Engineer: What is the target, and where does the binder sit on it?

Analyst: It is a bacterial S-adenosylmethionine decarboxylase proenzyme, the precursor of an enzyme in polyamine synthesis. The site is a mostly helical surface with adjoining loops. All structures and outcomes here are computed predictions, untested by experiment.

Engineer: The target sequence is: MQTFGRHLLMEYQGCDREILDNPEQLEQLMRSAAEAAQATVVAAVFHSFTPCGTSGVLVLQESHLSIHTWPEVGYAAMDFYTCGECDPFAGHLVMCEGLRPEIHEIMDVDRGNIDRPHSLDITDHRIEGRRPRPFAAGGQR

The starting binder, a nanobody, is: EVQLVESGGGLVQAGGSLRLSCVASGITIDNDLMAWYRQPPGNERDWVATIGERVIIYADSVKGRFTVSRDNAKNTLYLQMNSLEPEDTATYYCWDIYNNIWGQGTLVTVSS

Structure prediction before any mutation:
């Protein structure tokens, strides 16, 4: 029984608002991200909010990939939890190509080290790209 | 007015090769995240390959046999398919993921 895994937290700012409010497009993009990470999708659930925004989860054999979007401010929050043989960072790269954020921030966490005093370990935390202006959410293309 | 048009499909013997093209009009696909999908007869649509500015990834079932590429000057996405197998029989679609535009599809039939 293997409990070791990686959990990538992803923040995407300055994204195009149309894609963040389109659950079909987001699902296909996230399925591509899962494939890049060598993860297998078992199920998908997406919900659209009024007046806008989407929340979605892909259930993976290796754990999950989730998203919540705020199209009016161009922001998407994601987390990608996988077993140790998957590479969630490859999924992050696909999300960057598809969402084209102006800035992204990631935190990479090793988890499930249950034989150690601390089962969580932050292994990377970085921010890249240009920071979008506050309250100037992703605009029209 | 905006569309993606696939071509290059047809009937081919197992072991053969085909090159599919996807020509964009009304938009520019420079560096967009693009994908090829296929839909076997009577089945769900399957992902084949994805290409972006810095990313190229393939489904395991086609890795080593298919190559995705693009020519930005011709506004065209390609799928080179080698060592074709009967299981590759499907309608192939290109998709501009960023702009959310699908092509109409081109049929590939691989006979044994």
């Amino acid at each position: 029984m293997q409990t070791f895994g990686r959990h990538l937290l992803m923040e995407y700012q300055g994204c195009d608002r149309e894609i963040l409010d389109n659950p079909e497009q987001l699902e296909q993009l996230m399925r591509s991200a899962a494939e890049a990470a060598q993860a297998t999708v078992v199920a998908a659930v997406f919900h659209s909010f009024t007046p806008c925004g989407t929340s979605g989860v892909l259930v993976l054999q290796e754990s999950h990939l989730s998203i919540h979007t705020w199209p009016e401010v161009g922001y998407a929050a994601m987390d990608f939890y996988t077993c140790g043989e998957c590479d969630p960072f490859a999924g992050h790269l696909v999300m960057c190509e598809g969402l084209r954020p102006e800035i992204h921030e990631i935190m990479d966490v090793d988890r499930g080290n249950i034989d150690r005093p601390h089962s969580l370990d932050i292994t990377d935390h970085r921010i890249e790209g240009r920071r979008p202006r506050p309250f100037a959410a992703g605009g029209q293309r | 007015e905006v569309q993606l048009v696939e071509s290059g499909g047809g009937l081919v013997q197992a072991g053969g090769s085909l090159r599919l093209s996807c020509v964009a009009s009304g938009i520019t696909i420079d560096n967009d995240l693009m994908a090829w999908y296929r839909q076997p007869p009577g089945n769900e649509r399957d992902w084949v390959a994805t290409i972006g500015e810095r990313v190229i990834i393939y489904a395991d079932s086609v890795k080593g046999r298919f190559t995705v590429s693009r020519d930005n000057a011709k506004n065209t996405l390609y799928l080179q398919m080698n060592s074709l197998e009967p299981e590759d029989t499907a309608t192939y679609y290109c998709w501009d993921i960023y702009n959310n535009i699908w092509g109409q599809g081109t049929l590939v039939t691989v006979s044994s």

With each chain numbered sequentially, rather than by an antibody scheme, how do they meet?

Analyst: In the binder's CDR1, Asp32 forms a salt bridge with target Arg100, and Leu33 rests on target Glu97. In CDR2, Glu53 and Arg54 make backbone hydrogen bonds to that glutamate, Val55 lies against target Leu93 and Glu97, and Ile57 meets target Ala36. CDR3 reaches target Gln25, Gln28, Leu29 and Arg100, while framework Trp47 covers target Glu35.

Engineer: Each mutant is compared with the best design so far, the incumbent. What is the verdict on binder Leu33 to Ser with Ile97 to Ser?

Analyst: Detrimental, by prediction. Leu33 had leaned on target Glu97, while binder Ile97 touched target Leu29 and made a backbone hydrogen bond to target Gln25. With both serines, no reliable pose emerges. Lost nonpolar surface may be the cause, but neither edit can be blamed individually.

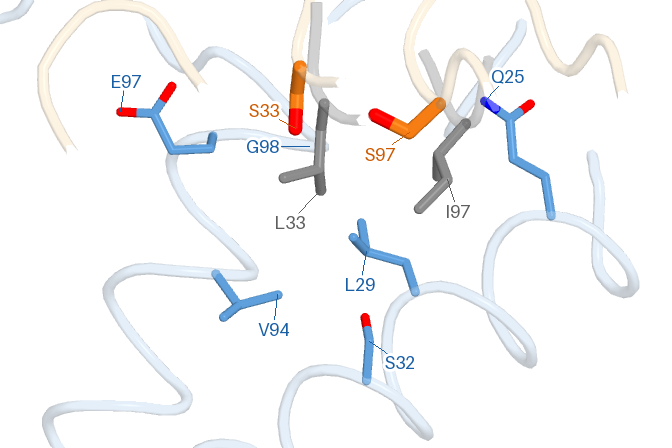
Binder Leu33 to Ser and Ile97 to Ser near target Gln25, Leu29 and Glu97, with old side chains gray, new ones orange and target residues blue. Throughout, dashed lines are the polar contacts of just the one model drawn; the text follows the consensus of the predictions, so the two can differ.

Engineer: Does binder Ile97 to Asn impair binding?

Analyst: No, it improves predicted binding. Asparagine gives up the packing against target Leu29 but keeps the backbone hydrogen bond to target Gln25. Elsewhere, binder Tyr37 gains a hydrogen bond to target Ser32, and binder Trp102 settles against target Gln28. The edit may let the framework sit more snugly. This mutant becomes the incumbent.

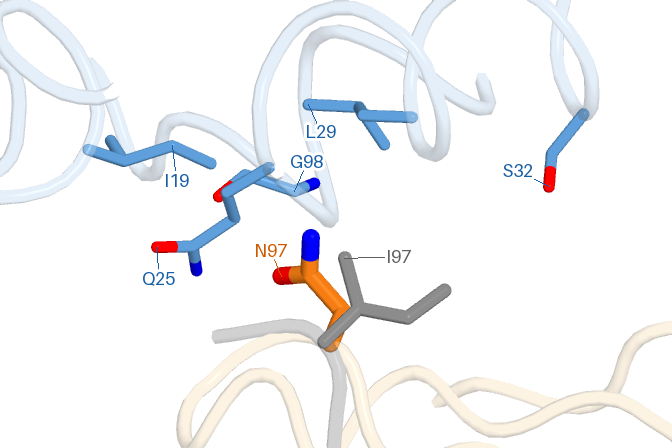
Binder Ile97 to Asn beside target Gln25, Leu29 and Gly98.

Engineer: How does a mutant with binder Leu33 to Tyr and Asn97 to Tyr compare?

Analyst: It is predicted to bind far more weakly. Leu33's contact with target Glu97 and Asn97's bond to target Gln25 give way to an arrangement too uncertain to read. The large rings could crowd the interface, though this pair cannot show whether one or both are responsible.

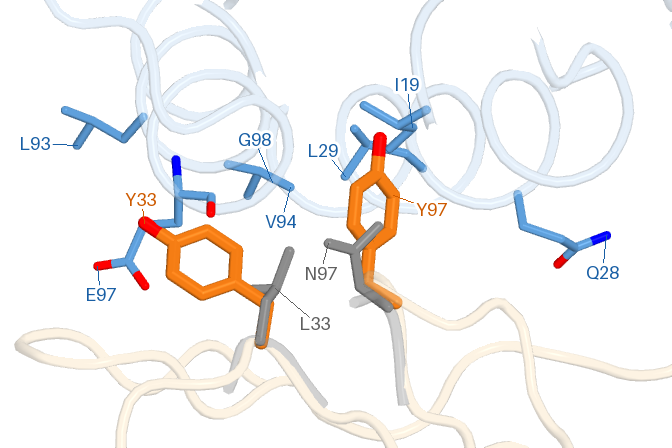
Binder Leu33 to Tyr and Asn97 to Tyr, laid onto the incumbent's pose near target Leu29, Val94 and Glu97.

Engineer: Is binding preserved, improved or reduced after binder Asn100 to Gly?

Analyst: Reduced, in the prediction. The asparagine lies against target Gln25, which glycine only grazes. Removing the side chain probably costs that support and may also loosen CDR3, so Asn100 stays.

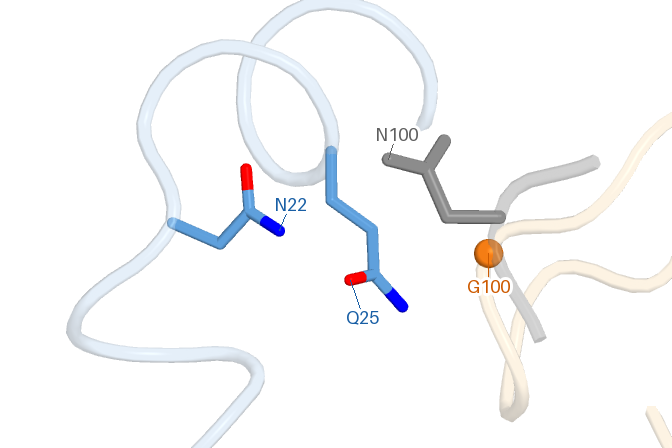
Binder Asn100 to Gly next to target Asn22 and Gln25.

Engineer: What is the verdict on binder Val55 to Ile with Tyr98 to His?

Analyst: Strongly beneficial, as modelled. Isoleucine keeps valine's packing on target Leu93 and Glu97 and extends to target Val94, although the backbone hydrogen bond from position 55 to that glutamate drops out. Histidine lies against target Arg100 as tyrosine did, and adds a hydrogen bond to it. Fuller nonpolar packing and the new polar contact could both help, and their shares are unknown. Both edits carry forward.

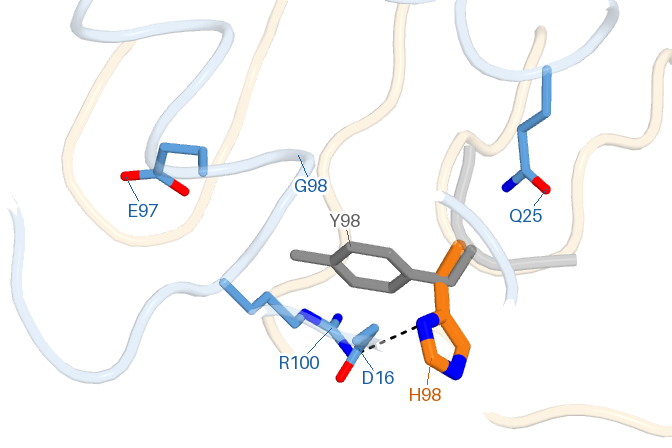
Binder Tyr98 to His among target Gln25, Glu97, Gly98 and Arg100.

Engineer: Does binder Ile55 to Thr impair binding?

Analyst: Yes, predicted binding is impaired. Threonine hydrogen-bonds to target Glu97 but loses isoleucine's contacts with target Leu93 and Val94. Polar bonds that compete with water apparently do not repay the cost of uncovering this hydrophobic patch.

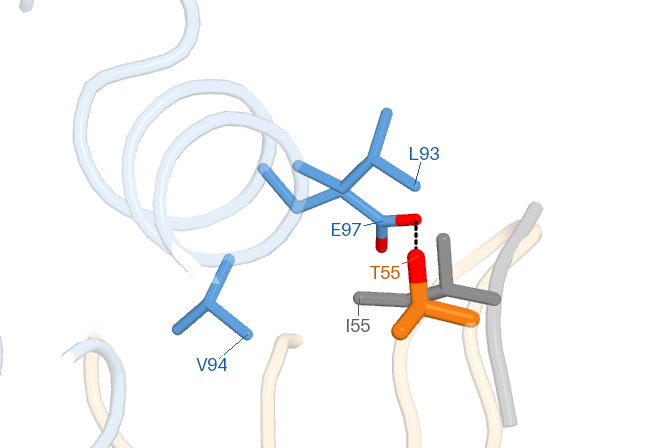
Binder Ile55 to Thr facing target Leu93, Val94 and Glu97.

Engineer: Describe how the mutant with binder Glu53 to Asn binds relative to the incumbent.

Analyst: It is expected to bind more weakly. Either residue makes the backbone hydrogen bond to target Glu97, and removing a negative charge near that glutamate might seem helpful. Yet binder Asp60 loses a hydrogen bond to target Gln38, and binder Trp95 loses contact with target Leu29. That suggests a shift in the pose, which the local contacts do not explain.

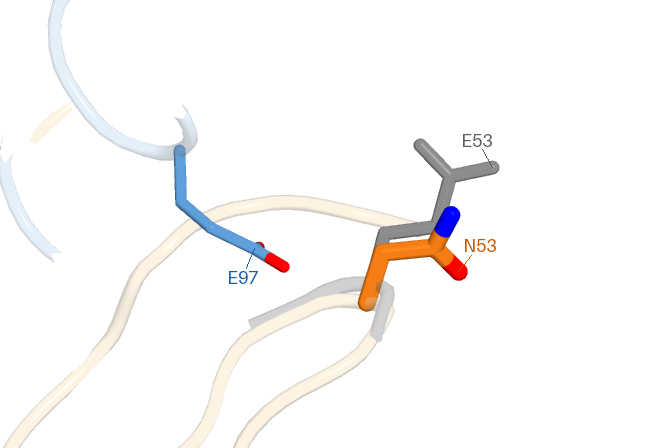
Binder Glu53 to Asn beside target Glu97.

Engineer: With binder Ile55 to Leu, is binding preserved, improved or reduced?

Analyst: Preserved, by prediction. Leucine covers target Leu93, Val94 and Glu97 just as isoleucine does. The patch seems to need a nonpolar side chain of this size, with little regard for where it branches. The incumbent keeps Ile55.

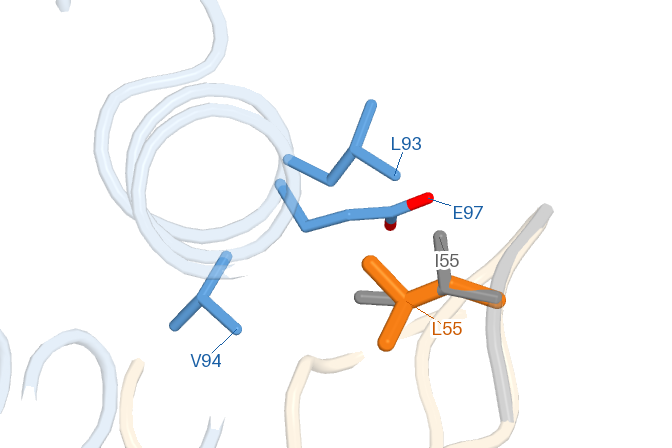
Binder Ile55 to Leu against target Leu93, Val94 and Glu97.

Engineer: And the verdict on binder Leu33 to Tyr alone?

Analyst: Highly detrimental to predicted binding. Leucine fits against target Glu97 and Gly98, whereas tyrosine leaves the binder with no dependable placement. The ring probably cannot fit so close to the helix. This edit could by itself account for the earlier result with paired tyrosines.

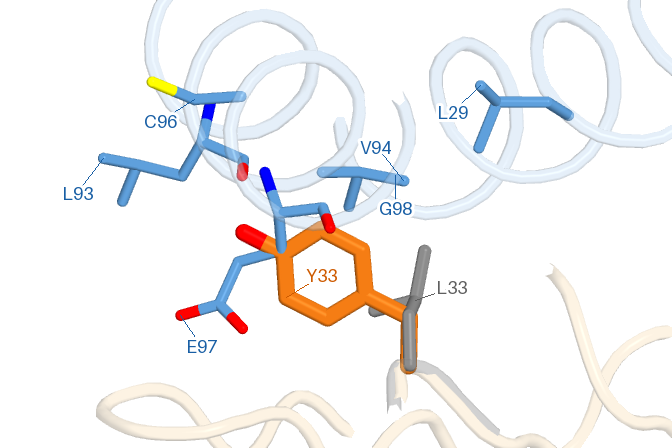
Binder Leu33 to Tyr, laid onto the incumbent's pose near target Val94, Glu97 and Gly98.

Engineer: Does binder Gly52 to Leu impair binding?

Analyst: Yes, the modelled binding is weaker. Glycine scarcely reaches target Glu97. Leucine contacts both it and target Val94, and binder Leu33 also gains contact with that valine. However, binder Arg54 loses its backbone hydrogen bond to the glutamate, and binder Ile55 comes off target Leu93 and Val94. The added side chain seems to wedge CDR2 away from more valuable contacts.

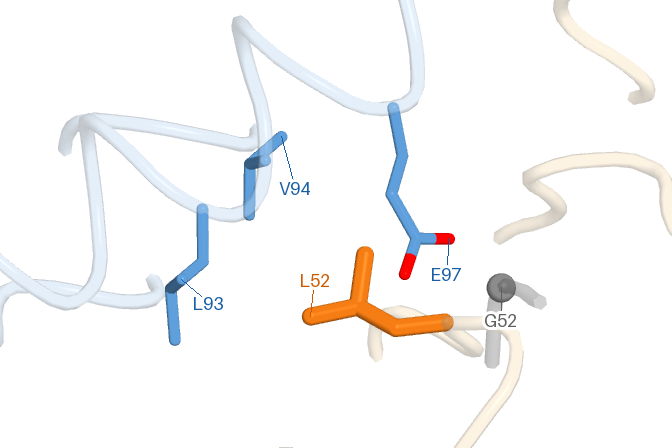
Binder Gly52 to Leu near target Leu93, Val94 and Glu97.

Engineer: How does binder Ile57 to Tyr compare with the incumbent?

Analyst: It is predicted to bind more tightly. Isoleucine touches only target Ala36, while tyrosine stretches from there to target Ala90 and Val94. The small alanines plausibly leave room for a flat ring to cover nonpolar surface on both helices. This is the new incumbent.

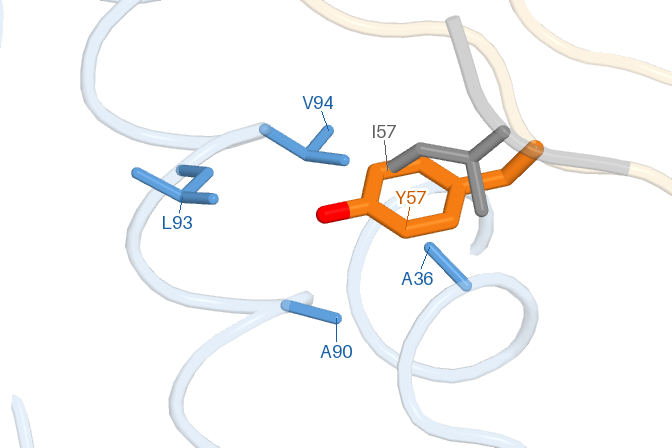
Binder Ile57 to Tyr among target Ala36, Ala90, Leu93 and Val94.

Engineer: Is binding preserved, improved or reduced following binder Gly52 to Tyr?

Analyst: Greatly reduced, in the prediction. Glycine's faint contact with target Glu97 is replaced by a complex with no trustworthy pose. Since leucine already displaced neighboring contacts, a bulkier ring probably has nowhere to go.

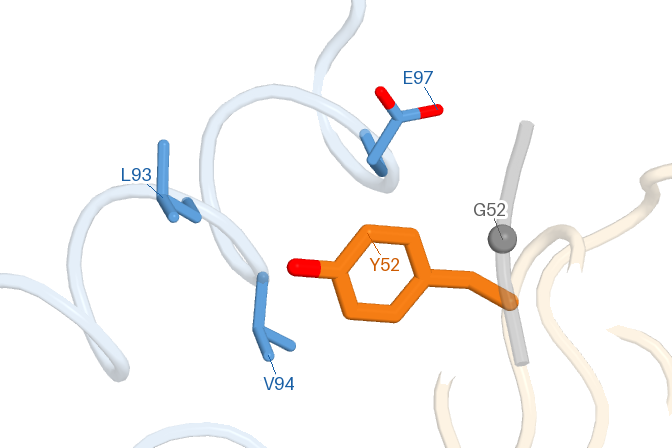
Binder Gly52 to Tyr by target Leu93, Val94 and Glu97.

Engineer: What is the verdict on binder Gly52 to His?

Analyst: Severely detrimental, as computed. Where glycine just brushes target Glu97, histidine leaves the docking unresolved. Aliphatic, aromatic and polar replacements all fare worse, which points to a lack of space or a backbone shape that suits glycine.

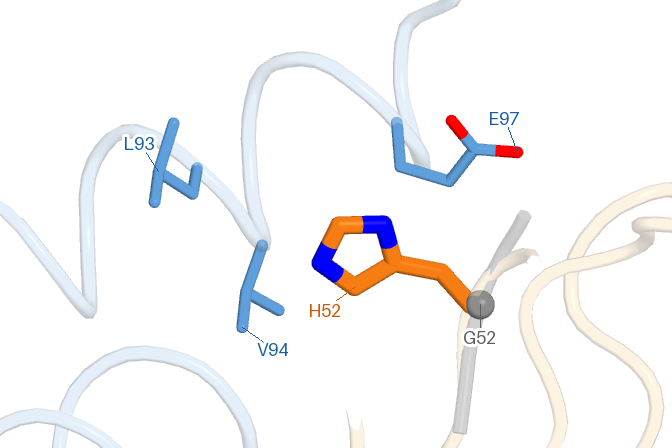
Binder Gly52 to His by target Leu93, Val94 and Glu97.

Engineer: Does binder Asn31 to Asp impair binding?

Analyst: No, predicted binding is left essentially intact. Asparagine only skims target Glu97 and Arg100, and aspartate skims just the arginine, without forming a salt bridge. The position seems too peripheral for the charge to matter. The incumbent stands.

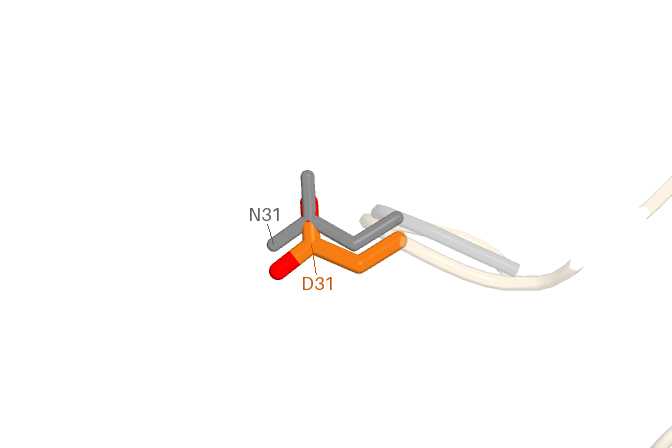
Binder Asn31 to Asp, with no target residue close enough to be drawn.

Engineer: Describe binding with binder Leu33 to Tyr and Ile55 to Asn.

Analyst: It is predicted to be far weaker. Leu33 had met target Glu97, and Ile55 had covered target Leu93, Val94 and Glu97, but this mutant has no credible pose. Tyr33 was very damaging on its own, so the effect of Asn55 cannot be separated, although the threonine result argues against polarity there.

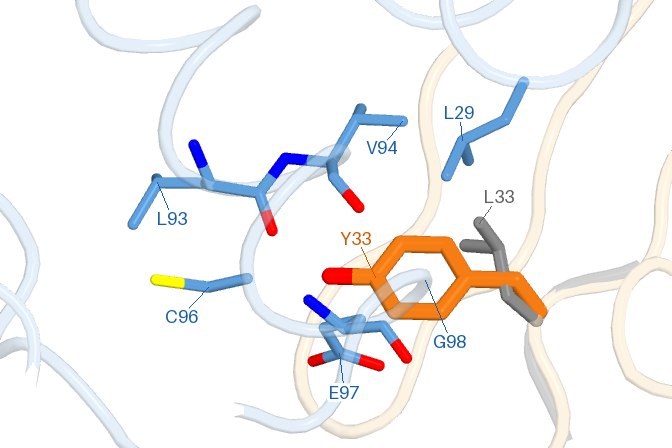
Binder Leu33 to Tyr, laid onto the incumbent's pose beside target Leu29, Val94 and Glu97.

Engineer: Which design is best overall?

Analyst: The one carrying Val55 to Ile, Ile57 to Tyr, Ile97 to Asn and Tyr98 to His. It is predicted to bind far better than the start, with a confidently modelled interface. Its sequence is: EVQLVESGGGLVQAGGSLRLSCVASGITIDNDLMAWYRQPPGNERDWVATIGERIIYYADSVKGRFTVSRDNAKNTLYLQMNSLEPEDTATYYCWDNHNNIWGQGTLVTVSS

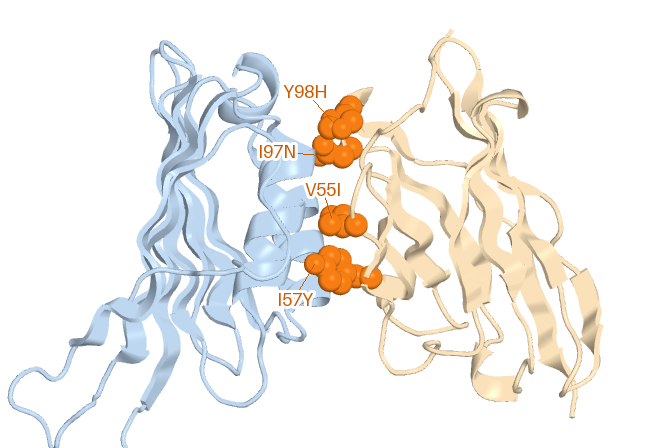
The whole final complex, with the target pale blue, the binder pale orange and side chains that differ from the start as orange spheres.

Engineer: So what does this target want from a binder?

Analyst: The predictions favor nonpolar cover over target Ala36, Ala90, Leu93 and Val94, supplied by isoleucine or leucine at binder position 55 and tyrosine at 57. Around target Glu97, they favor keeping binder Leu33, Gly52 and the backbone hydrogen bonds from Glu53 and Arg54.

The neighboring surface suits polar partners. In the final model, binder Asn97 hydrogen-bonds to target Gln25 and Gly98, binder His98 to target Glu97 and Arg100, and binder Asp32 keeps its salt bridge to that arginine. Binder Asn100 supports target Gln25, while binder Tyr37, Trp47, Trp95 and Trp102 line the helix running from target Gln28 to Ala36.

The predictions disfavor tyrosine at binder position 33, bulk at 52, asparagine at 53, a small polar residue at 55 and glycine at 100. They favor added size where it reaches open nonpolar surface without displacing existing contacts.